The target is the DUF6572 domain-containing protein from Pasteurella atlantica.

Target sequence: MNKNNIVIDFIATNAKTKRTILVILYDLEFDGKNEYLIFLQDKLNSYLHIIETKEIQKYYENTKNNRGYEIRIVFKYMPNEECIKFLDLVKDFLKNEDIEFSYEVFS

Starting nanobody, numbered sequentially along the chain: QVQLVESGGGLVQTGGSLRLSCAASGRTSSIFIMGWFRQAPGKEREFVSSISWAAGNTFYANSVKGRFTISRDNAKNTVYLQMNSLKAEDTAVYYCAALTKISTDQSDESLFAYWGQGTQVTVSS

All structures and binding changes described here are computed predictions, not measurements.

## Position 103, threonine

The first mutation is S to T at position 103, in the nanobody's CDR3, where the serine only grazes target Q41 and F86. Predicted binding trails far behind that of the starting design, which remains the current lead.

The threonine makes the same glancing contacts, but the neighbouring binder residue T104 stops packing against Q41. The branched side chain may disturb how this stretch of loop sits.

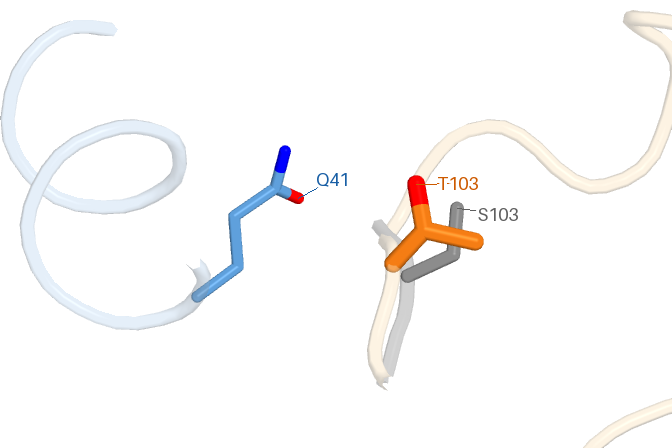
S to T at position 103 beside target Q41, with the old side chain in gray, the new one in orange and the target in blue. In every panel, a dashed line is a polar contact in that particular model; the text follows the consensus of the predictions, so the two can differ.

## Position 55, threonine

In CDR2, A to T at position 55 enlarges a residue that rests against target D92. Compared with the current lead, the modelled interaction is much weaker.

The threonine reaches target L89 as well as D92, but binder N57 loses its contact with L89, and binder T104 its packing against target Q41. The extra bulk probably shifts the binder enough to cost more than it adds.

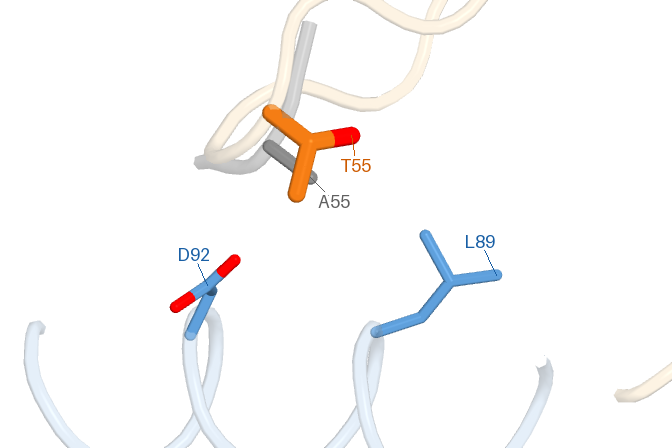
A to T at position 55, with target L89 and D92.

## Position 30, asparagine

S to N at position 30 alters a CDR1 residue that has a backbone hydrogen bond with target E97. Predicted affinity holds roughly steady, and the lead is unchanged.

Asparagine keeps that bond. Since it runs through the backbone, a modest change of side chain presumably matters little.

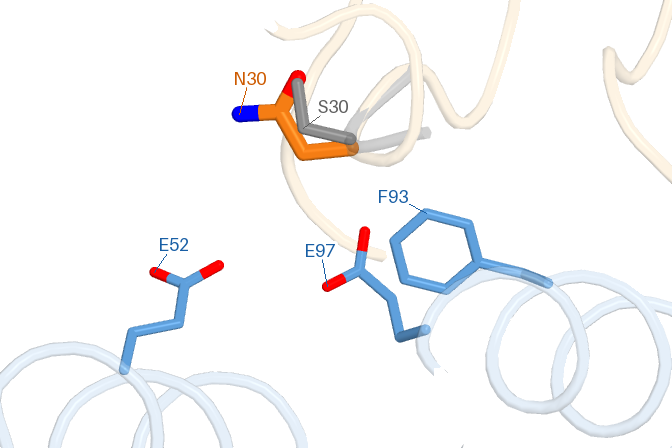
S to N at position 30, with target E52, F93 and E97.

## Position 27, proline

R to P at position 27 replaces the CDR1 arginine that forms salt bridges with target E52 and E97. Computed recognition of the target is far poorer, so the arginine stays.

The variant cannot be placed reliably on the target. Proline both removes the positive charge that pairs with the glutamates and restricts the backbone, and either could be responsible.

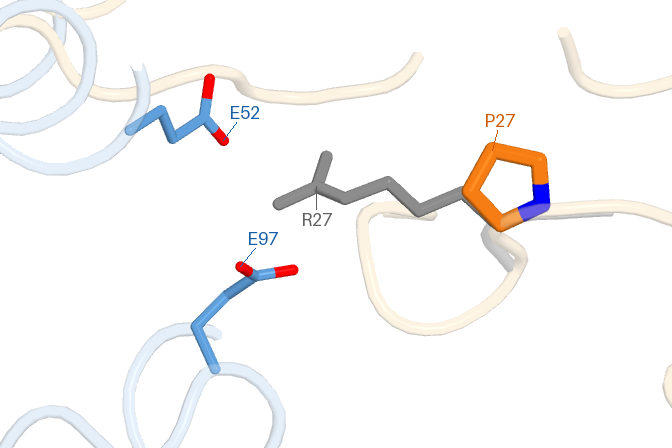
R to P at position 27, laid onto the lead's pose, with target E52 and E97.

## Position 102, asparagine

I to N at position 102 changes a CDR3 residue nestled among target L44, L48, F86, V90 and F93, with a backbone hydrogen bond to target N45. Engagement is predicted to fade sharply, and the mutation is dropped.

No dependable binding geometry emerges. These target helices present a hydrophobic patch, where burying an amide would likely cost its bonds to water with little in return.

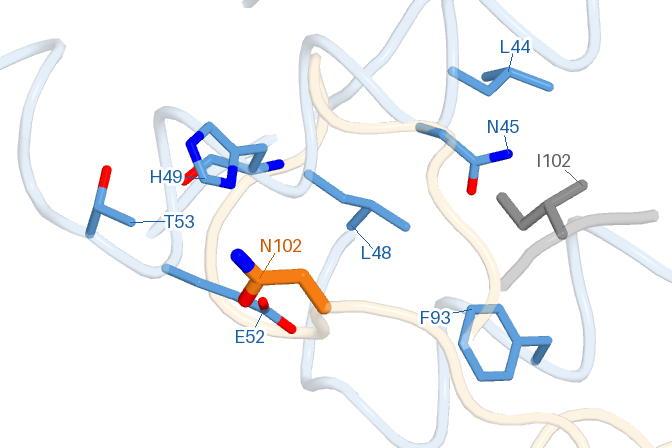
I to N at position 102, superimposed on the lead's pose, with target residues including L44, N45, L48 and F93.

## Position 30, phenylalanine

S to F at position 30 puts an aromatic ring where serine has its backbone bond to target E97. Modelled binding falls far short of the current lead's.

The position of the binder becomes uncertain, so there are no contacts to interpret. One possibility is that a broad, rigid ring does not fit beside the target helix.

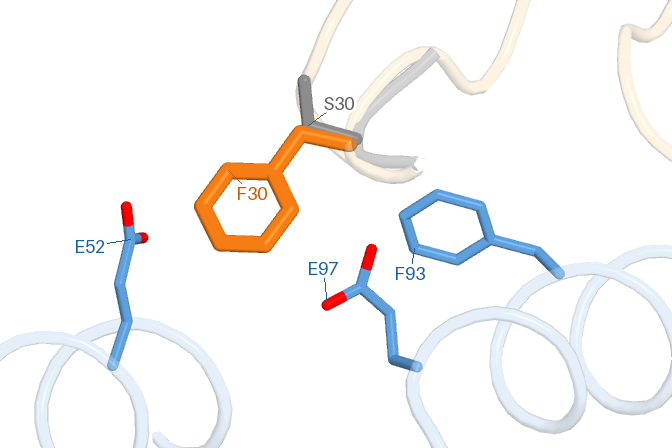
S to F at position 30, with target E52, F93 and E97.

## Position 57, serine

N to S at position 57 shortens a CDR2 side chain that lies against target L89. The variant and the current lead are about equivalent in the prediction, and asparagine is retained.

Serine hardly reaches L89, which suggests that this particular contact contributes little.

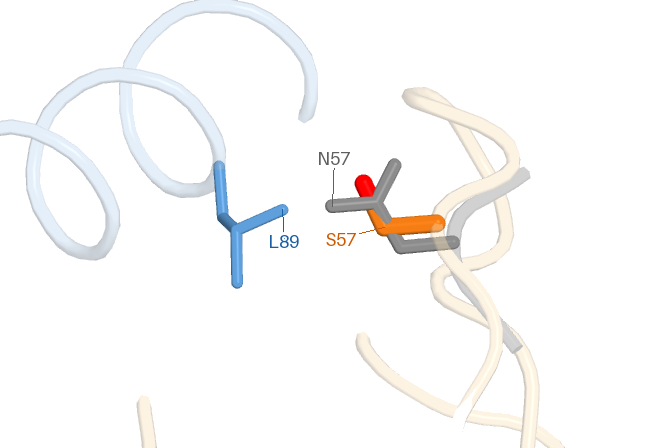
N to S at position 57, with target L89.

## Position 55, arginine

A to R at position 55 brings a positive charge to where alanine touches target D92. Predicted affinity goes down, so alanine remains.

The arginine does form a salt bridge with D92, and it packs against both that residue and target L89. Yet binder T104 again loses its packing on target Q41. Both larger residues at position 55 have this effect, so a small side chain here seems to help the rest of the interface settle.

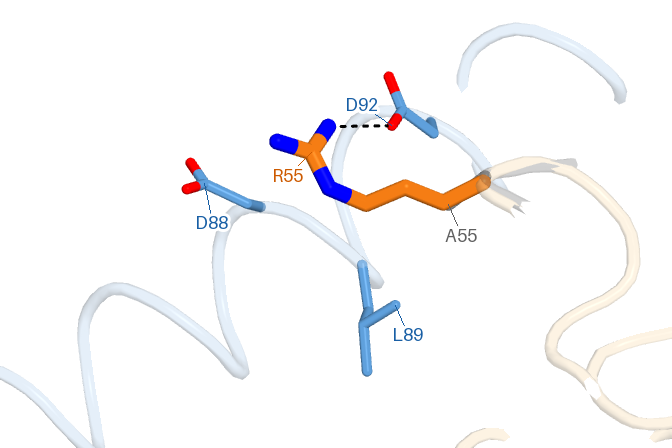
A to R at position 55, with target D88, L89 and D92.

## Position 30, methionine

S to M at position 30 places a long, flexible side chain at the site of the backbone bond to target E97. Recognition of the target is predicted to be better, and this variant becomes the current lead.

The backbone bond persists, and the adjacent binder residue S29 now packs against target N96. Methionine gains no contact of its own, so its effect may be indirect. Perhaps it adjusts the loop in a way the shorter asparagine does not, while bending where phenylalanine cannot.

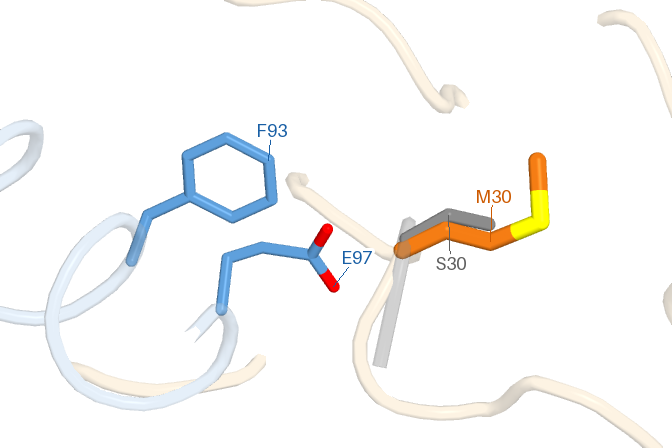
S to M at position 30, with target F93 and E97.

## Position 29, aspartate

With M30 in place, S to D at position 29 changes the CDR1 serine that touches target N96 and hydrogen-bonds to target E97. Engagement is expected to fall steeply, and the serine is kept.

The prediction settles on no trustworthy arrangement. Aspartate would replace a hydrogen-bond donor with a negative charge next to E97, so repulsion plausibly compounds the loss of the hydroxyl.

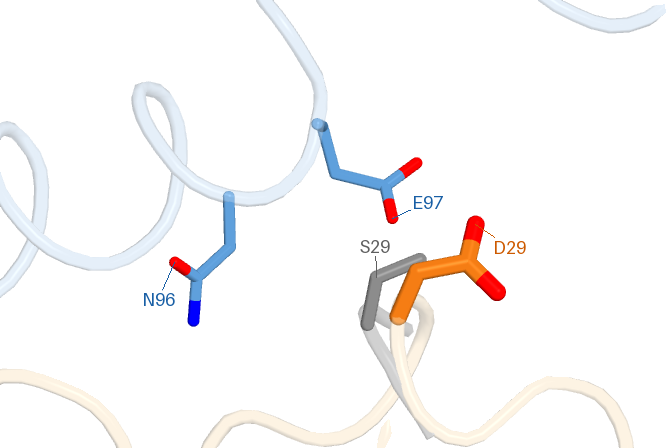
S to D at position 29, laid onto the lead's pose, with target N96 and E97.

## Position 52, tryptophan

S to W at position 52 greatly enlarges a CDR2 residue that only brushes target L89. Predicted binding surpasses that of the current lead, so W52 is carried forward alongside M30.

The tryptophan packs against L89, while binder F32 gives up its own contact with that leucine. The broad indole ring probably covers this hydrophobic side chain well enough to make the exchange worthwhile.

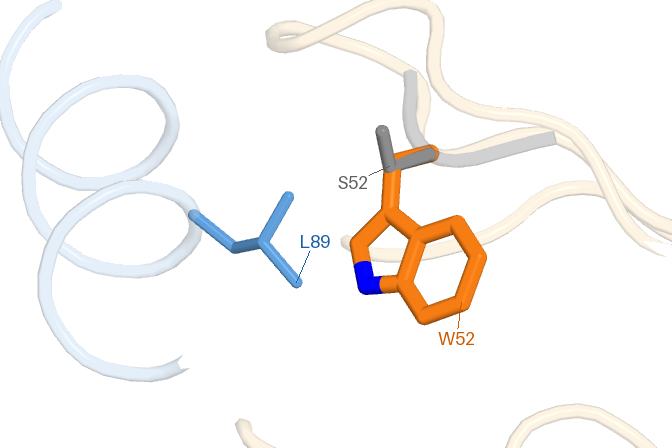
S to W at position 52, with target L89.

## Position 104, leucine

T to L at position 104 replaces a CDR3 threonine that packs against target L37, Q41 and F86 and makes both side-chain and backbone hydrogen bonds to Q41. Against the current lead, computed binding is about equivalent, and threonine stays.

Leucine loses the side-chain hydrogen bond, keeps the other contacts and also reaches target I38. The added hydrophobic packing may offset the missing bond.

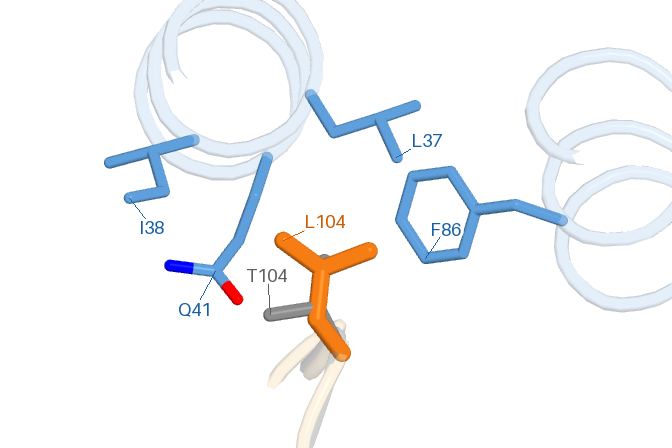
T to L at position 104, with target L37, I38, Q41 and F86.

## Position 29, histidine

S to H at position 29 introduces a polar ring where serine meets target N96 and E97. Modelled affinity drops a long way, leaving the lead as it is.

Histidine only skims target F93 and E97. Binder R27 also loses its salt bridge to E97, and binder T104 its packing against target Q41. The ring is probably too large for this site, and the disturbance appears to spread.

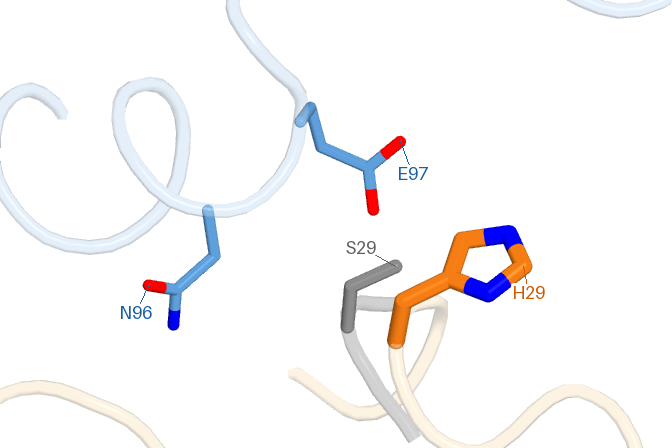
S to H at position 29, with target N96 and E97.

## Position 109, proline

E to P at position 109 affects a CDR3 residue with no consistent contact to the target. Predicted recognition is essentially intact, and the mutation is not adopted.

Proline likewise makes no lasting contact. This part of the loop seems to tolerate both the lost charge and a stiffer backbone because it lies outside the interface.

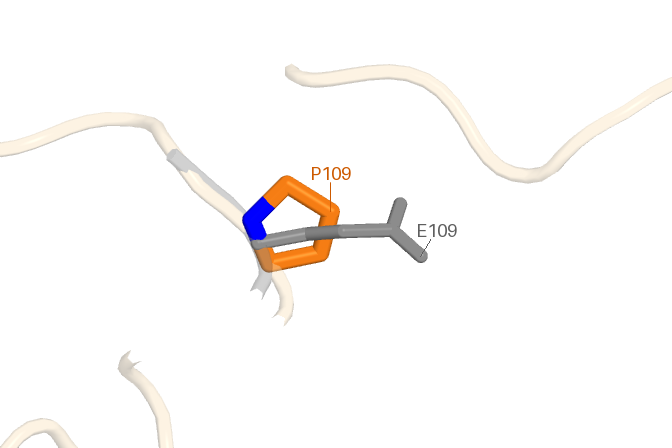
E to P at position 109, with no target residue close enough to be drawn.

## Position 29, phenylalanine

S to F at position 29 swaps the serine that rests on target N96 and bonds to target E97 for a nonpolar ring. Engagement is predicted to weaken greatly, so serine is retained.

The variant has no well-defined placement on the target. Taken with aspartate and histidine, this suggests that the site needs serine's small size, its hydroxyl, or both.

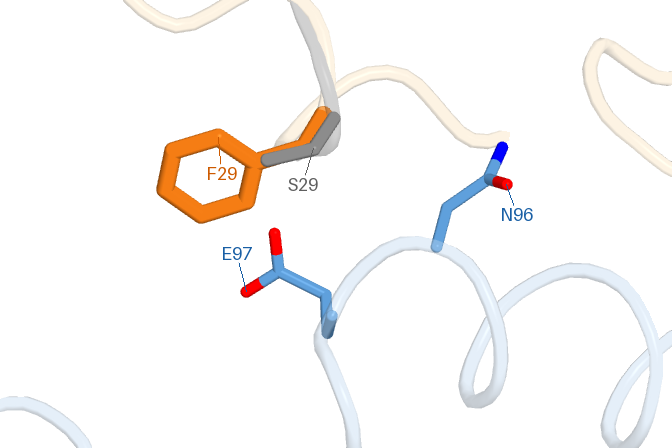
S to F at position 29, superimposed on the lead's pose, with target N96 and E97.

## Position 104, glutamate

T to E at position 104 puts a negative charge where threonine contacts target L37, Q41 and F86. Computed binding trails that of the current lead, and the mutation is set aside.

Glutamate keeps the backbone bond to Q41 and still touches L37 and F86, but loses both the packing and the side-chain bond with Q41. Leucine manages without that bond, so the likelier causes are reduced packing and a charge against a hydrophobic surface.

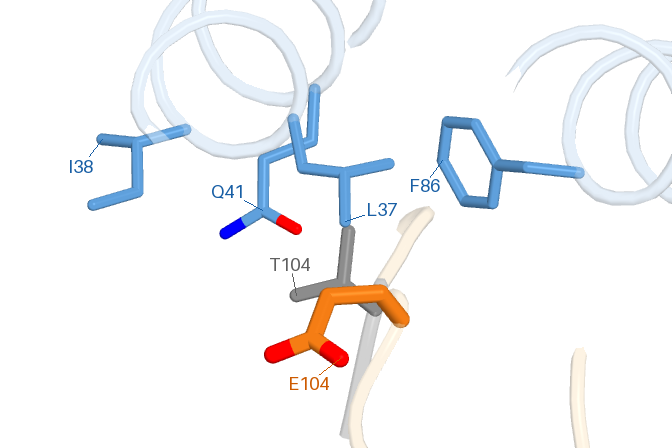
T to E at position 104, with target L37, I38, Q41 and F86.

## What this target asks of a binder

The best design overall carries S to M at position 30 and S to W at position 52. It is predicted to bind far better than the starting nanobody, and its interface is modelled with confidence.

Final sequence: QVQLVESGGGLVQTGGSLRLSCAASGRTSMIFIMGWFRQAPGKEREFVSSIWWAAGNTFYANSVKGRFTISRDNAKNTVYLQMNSLKAEDTAVYYCAALTKISTDQSDESLFAYWGQGTQVTVSS

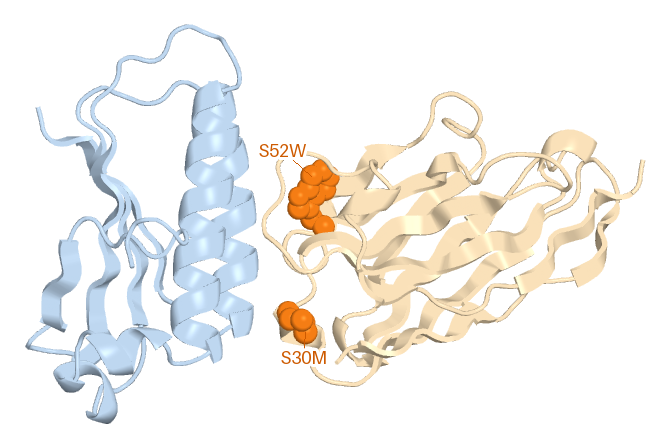
The whole final complex, with the target in pale blue, the binder in pale orange and the changed side chains, M30 and W52, as orange spheres.

The predictions favor a binder that covers the hydrophobic face of the target's helices and complements the acidic residues beside it. In CDR3, that means a hydrophobic I102 against target L44, L48, F86, V90 and F93, serine rather than threonine at 103, and an uncharged threonine or leucine at 104. Every variant seen to lose the packing between position 104 and target Q41 fares worse, although that alone does not establish a cause.

In CDR1, they favor a positive R27 facing target E52 and E97, a small hydrogen-bonding S29 beside target N96 and E97, and a flexible methionine at 30. In CDR2, they favor a large aromatic W52 over target L89 and a small A55 against target D92. Binder positions 57 and 109 each tolerate the one substitution tried.

The changes to avoid are a polar residue at 102, a negative charge at 29 or 104, proline at 27, aromatic rings at 29 or 30, and added bulk at 55, even when it brings a new salt bridge.